A nanobody against microsporidian pseudouridine synthase B

The target is pseudouridine synthase B from Microsporidia, possibly a single domain of the full protein. The nanobody's site is made mostly of strands and loops, with a small contribution from a helix. All structures here are predicted, and every statement about binding comes from computing on them rather than from measurement.

Target sequence: MKSLFNKVEISSSCCLGKKDKRDINKQLGYEVLEKNETYMVHRCKNKASLISLGGSAILFCLNRKYFPTIRYLEGHGGGFYEVFLDEGALEPLCRGADVMIPGVLKYKDLIKKGFEAGDTIVVRIIGKSIVAVGEAIVGLKDMEASSRGVGIEVYHRVGDGLYTERQL

Starting nanobody: QVQLQESGGGLVQAGGSLRLSCAASGFTSDDYSMGWYRQAPGKEREFVAWIGTFGSTQYADSVKGRFTISRDNAKNTVYLQMNSLKPEDTAVYYCARAERSGYGINLYWGQGTQVTVSS

Numbering runs sequentially along each chain and follows no antibody scheme. In the starting model, CDR1 residues D31 and S33 hydrogen-bond to target N63 and E153, respectively. In CDR2, T53 also bonds to target E153, W50 rests on target V150, and F54 sits among target L4, L62 and Y155. CDR3 covers target I137 and pairs its R100 with target E135. From the framework, F47 lies against target M100, G149 and V150, while E44 forms a salt bridge with target R148.

The CDR2 mutation Q58Y is predicted to impair binding severely. Q58 lies against target A97 and M100 and hydrogen-bonds to the backbone of target D98. With tyrosine, the complex cannot be modelled reliably, so there are no new contacts to compare. A rigid ring may not fit where the slimmer amide reaches the backbone.

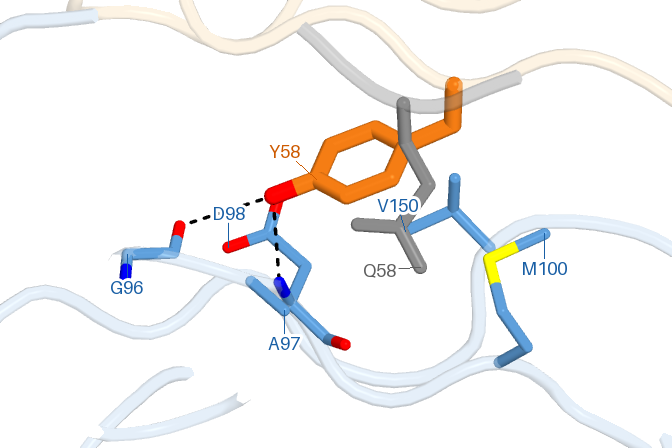
Q58Y near target A97, D98 and M100, with the old side chain in gray, the new one in orange and target residues in blue. Each close-up shows one of several predicted models, with close polar atoms joined by dashes; some don't hold up in repeat predictions, and the text doesn't count them.

Combining Y103F and I105S in CDR3 makes predicted affinity fall sharply. In the starting design, Y103 touches target Q27, and I105 spreads across target A117, G118, E135 and I137. The variant has no dependable placement on the target. Trading a branched hydrocarbon for a small polar serine is the larger chemical change, but the pair does not separate the two effects.

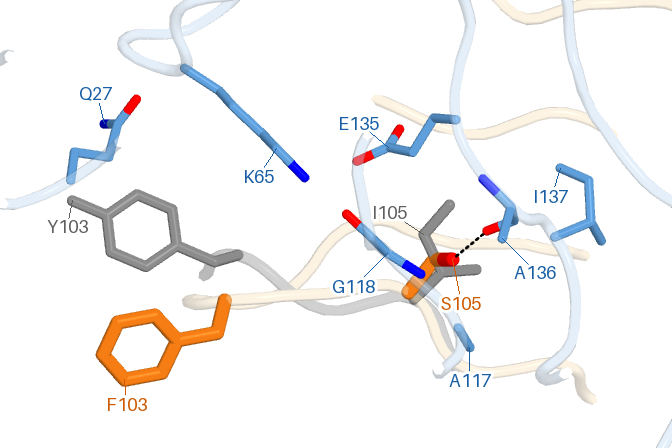
Y103F and I105S with target Q27, K65, A117, G118, E135 and I137.

S56N with G104K is predicted to improve binding, and both enter the best design so far. In CDR2, S56 only grazes target K2, G96 and D98, whereas N56 hydrogen-bonds to the G96 backbone and to D98. Binder W50 also gains a bond to target D98, although binder Q58 leaves target M100. In CDR3, G104 skims target A117 and G118, and K104 finds no lasting partner. The longer reach of asparagine toward polar loop groups is a plausible explanation, but a contribution from lysine cannot be excluded.

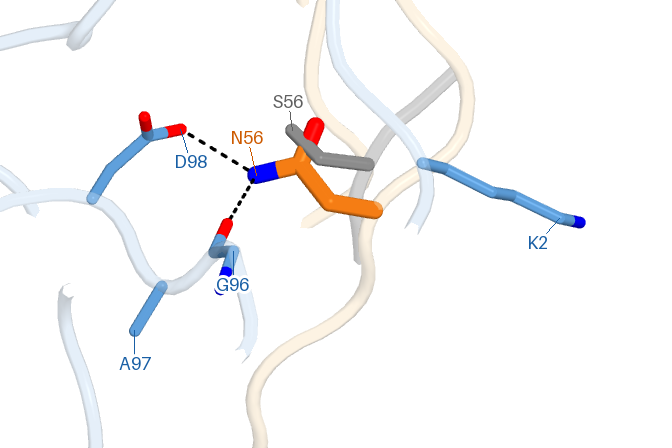
S56N beside target K2, G96, A97 and D98.

With N56I, predicted affinity drops steeply. Isoleucine leans on target M1 and K2 and cannot make the asparagine's hydrogen bonds to target G96 and D98. The bond from binder W50 to target D98 goes too. This single mutation suggests that the loop needs a polar partner, and that nonpolar contact with the start of the target chain is a poor substitute.

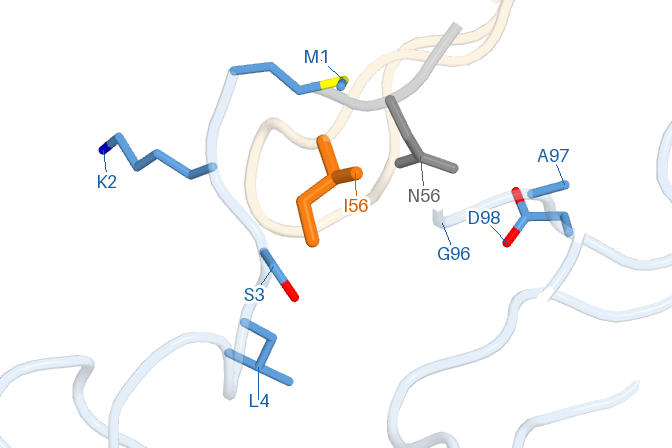
N56I with target M1, K2, G96 and D98.

The variant carrying S33L and I105R is predicted to bind much more weakly. L33 presses against target E153, where serine offered a hydrogen bond. R105 keeps the isoleucine's neighbors and adds salt bridges to target E135 and E153 and a hydrogen bond to target Y155, while binder W50 loses its bond to target D98. The new charge pairs look attractive, but the cost of covering a carboxylate with leucine, or of confining an arginine, may outweigh them.

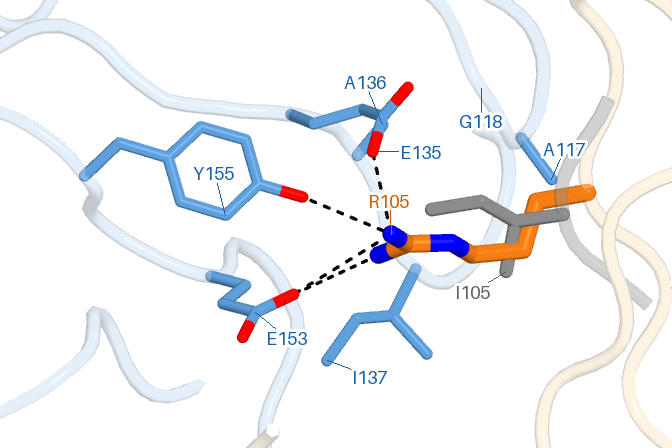
I105R among target E135, I137, E153 and Y155.

Y103F and I105S, now made on the design containing N56 and K104, again impair predicted binding greatly. This time the contacts can be read. F103 stays against target Q27 and K65 but lacks the tyrosine's hydrogen bond to Q27. S105 touches only target A117, giving up the isoleucine's contact with G118, E135 and I137. Binder R100 gains packing against target E135, and binder W50 loses its bond to target D98. The surface left uncovered by serine is a likely cost.

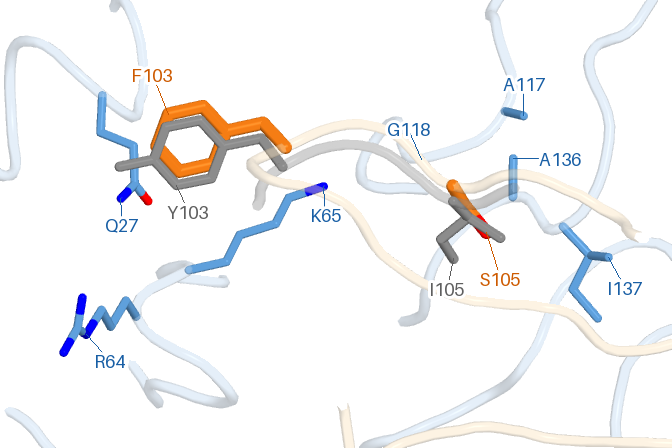
Y103F and I105S near target Q27, K65, A117, G118 and I137.

A98F raises predicted affinity and is carried forward. At the base of CDR3, alanine scarcely reaches target I137, whereas phenylalanine lies against it, probably filling spare room beside a hydrophobic side chain. Binder Q58 also gains contact with target V150. The improvement comes even though binder S33 loses its bond to target E153 and framework Y37 parts from target G149.

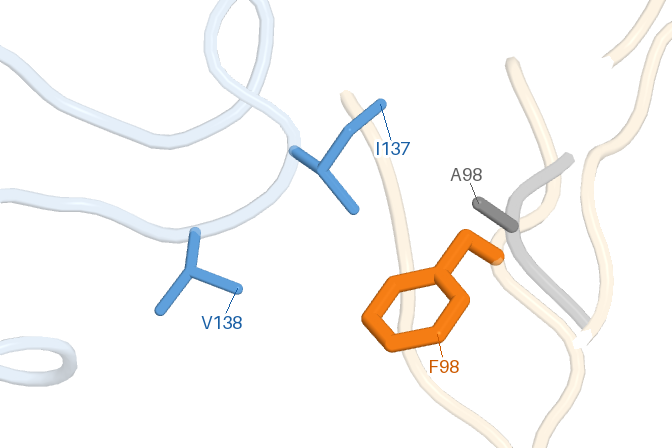
A98F beside target I137 and V138.

Making F54W and F98L together causes a large fall in predicted affinity. L98 still contacts target I137. W54, however, leaves target L62 and Y155, lying along K2, S3 and L4 and hydrogen-bonding to the V154 backbone. The nanobody shifts, and its D31, R100 and Y103 lose their respective bonds to target N63, Y155 and Q27. The indole may be too large for the phenylalanine's niche, though the smaller residue at binder position 98 could also matter.

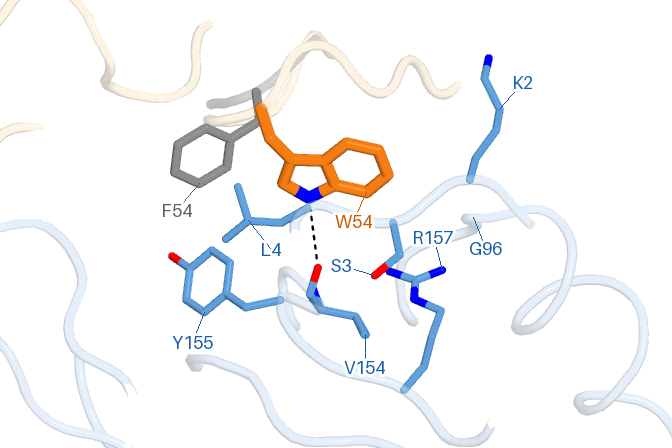
F54W with target K2, S3, L4, V154 and Y155.

R100F plus Y103V is predicted to weaken binding greatly. These CDR3 mutations remove the arginine's salt bridge to target E135 and bond to Y155, along with the tyrosine's contacts with target Q27 and K65. The nanobody docks differently, with F100 against target L90 and K128 and the V103 backbone bonded to target S129. The original polar contacts may help set its orientation.

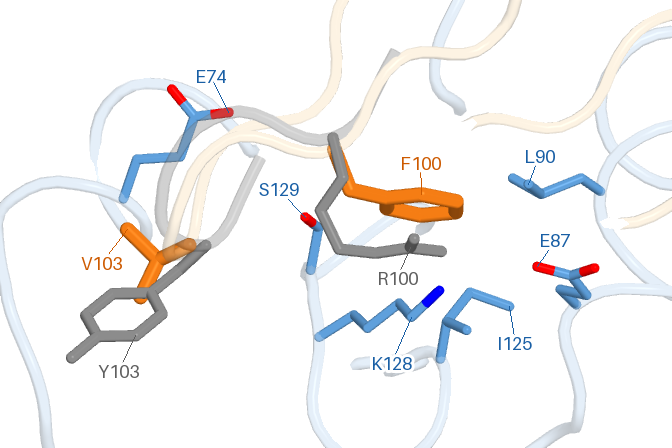
R100F and Y103V near target L90, K128 and S129, with the old binder superimposed on the new pose.

Q58W sends predicted affinity far below that of the best design so far. Glutamine here fits against target A97, M100 and V150, while tryptophan yields no trustworthy arrangement of the complex. Together with the tyrosine result, this suggests that the position has little room for a large aromatic ring.

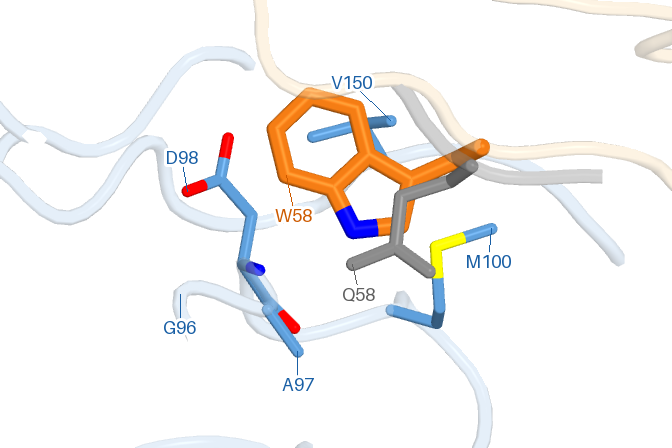
Q58W near target A97, D98, M100 and V150.

K104V is predicted to impair binding heavily. Lysine only brushes target A117 and G118, and valine only brushes A117, so the contacts do not explain the loss. One possibility is that a side chain branched close to the backbone disfavors the shape CDR3 needs.

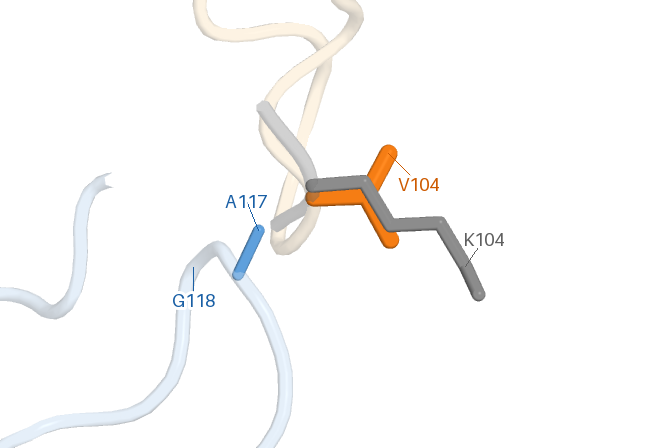
K104V beside target A117 and G118.

Pairing K104R with I105G lowers predicted affinity, though less drastically. R104 engages the target more than lysine does, bonding to the A117 backbone, touching G118 and forming a salt bridge with D119. G105 bonds to target E135 through its backbone but has no side chain to cover the patch that includes target I137. Other contacts rearrange, with binder S33 regaining its hydrogen bond and binder D31 and Y103 losing theirs. The added polar contacts apparently fail to make up for what is lost.

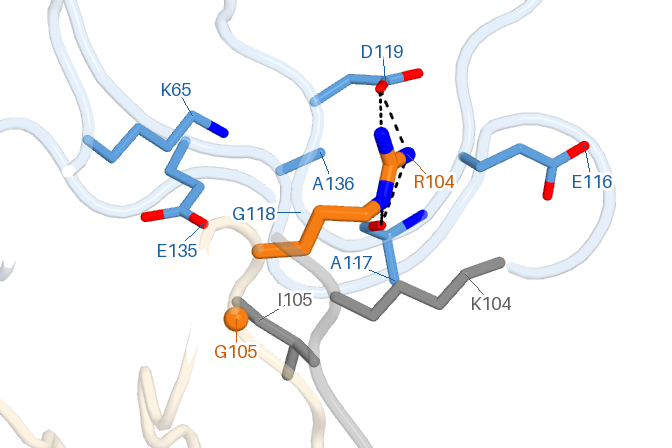
K104R and I105G with target A117, G118, D119 and E135.

D31L with Y103F improves predicted binding, and this variant becomes the best design so far. In CDR1, L31 rests on target N63 in place of the aspartate's hydrogen bond. F103 keeps the ring against target Q27 and K65 without bonding to Q27. Binder S33 recovers its bond to target E153, W50 gains contact with that same glutamate, and R100 settles against target L62, while Q58 leaves target V150. Less polar side chains may be cheaper to bury here, but neither mutation can be credited alone. The result does make I105S the likelier culprit in the earlier pairings with Y103F.

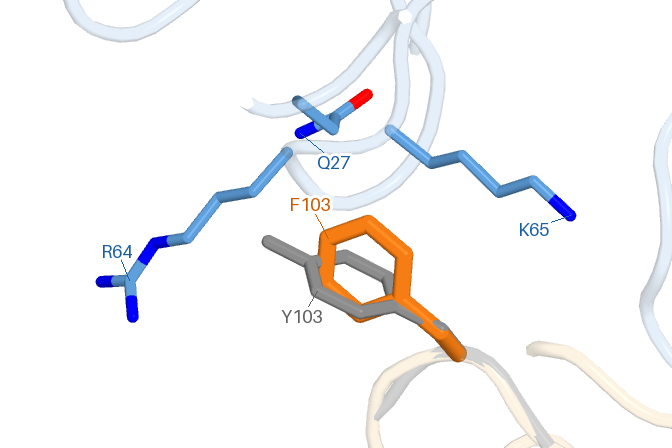
Y103F beside target Q27, R64 and K65.

Predicted affinity falls a long way with T53H in CDR2. Histidine preserves the threonine's backbone and side-chain hydrogen bonds to target E153 and adds contact with target Y155. However, binder W50 loses contact with target E153, and binder R100 no longer lies against target L62. The bulkier ring may displace its neighbors, although these changes only partly explain so large a loss.

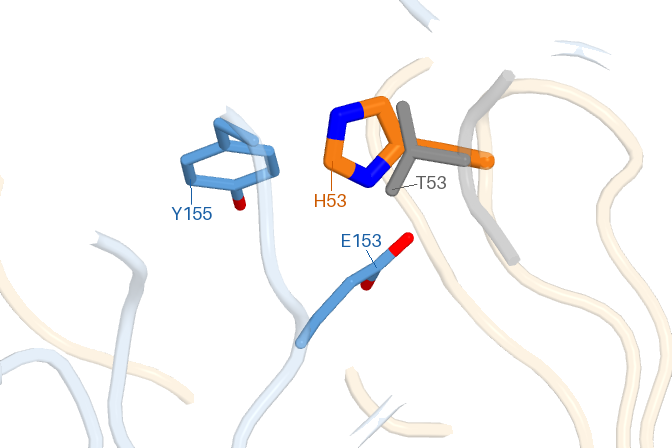
T53H with target E153 and Y155.

R100Y is predicted to impair binding severely. Arginine lies along target L62, bonds to its backbone and pairs with target E135. Tyrosine replaces all this with a hydrogen bond to target E153, while binder S33 and W50 lose their contacts with that glutamate and W50 also loses its bond to target D98. A long, positive side chain appears to suit this acidic stretch much better than a neutral ring.

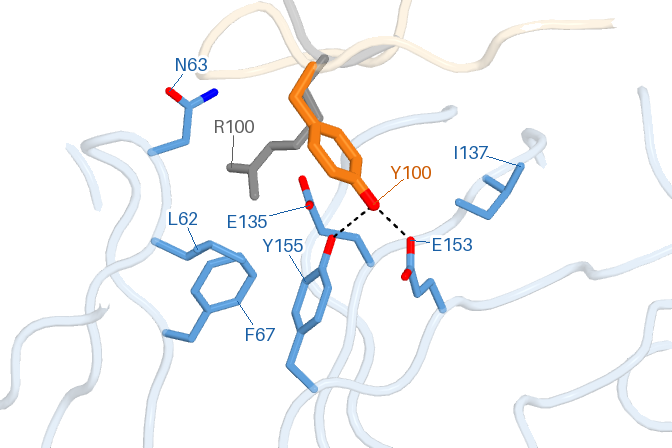
R100Y among target L62, E135, E153 and Y155.

The best design overall carries D31L, S56N, A98F, Y103F and G104K. Its interface is modelled with confidence, and its predicted binding is far better than that of the starting nanobody.

Final nanobody: QVQLQESGGGLVQAGGSLRLSCAASGFTSDLYSMGWYRQAPGKEREFVAWIGTFGNTQYADSVKGRFTISRDNAKNTVYLQMNSLKPEDTAVYYCARFERSGFKINLYWGQGTQVTVSS

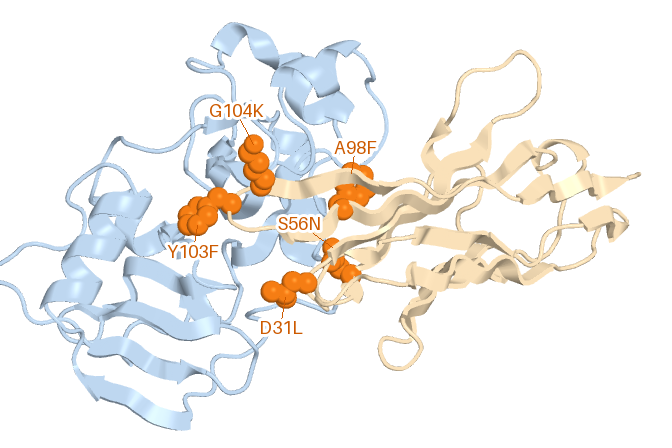
The whole final complex, with the target in pale blue, the binder in pale orange and side chains that differ from the start as orange spheres.

The predictions favor a binder that meets the target's acidic residues with well-fitted polar partners. Binder N56 and W50 bond to target D98, the small hydroxyl residues S33 and T53 serve target E153, and R100 supplies a positive charge for target E135. Around these, the models prefer hydrophobic side chains of suitable size: binder F98 and I105 over target I137, and F54 among target L4, L62 and Y155. Binder L31 and F103, against target N63 and the Q27 and K65 surface, are favored as a pair. Framework E44 and F47 also contact the target, but no variant tests them.

The predictions argue against large rings at binder positions 53 and 58, isoleucine at 56, an aromatic replacement for R100 and valine in place of K104. Leucine at 33, tryptophan at 54 and small or charged residues at 105 also fare poorly, though each is seen only alongside another mutation. Extra salt bridges or hydrogen bonds do not by themselves signal higher predicted affinity, so each new contact should be weighed against the packing and polar partners it displaces.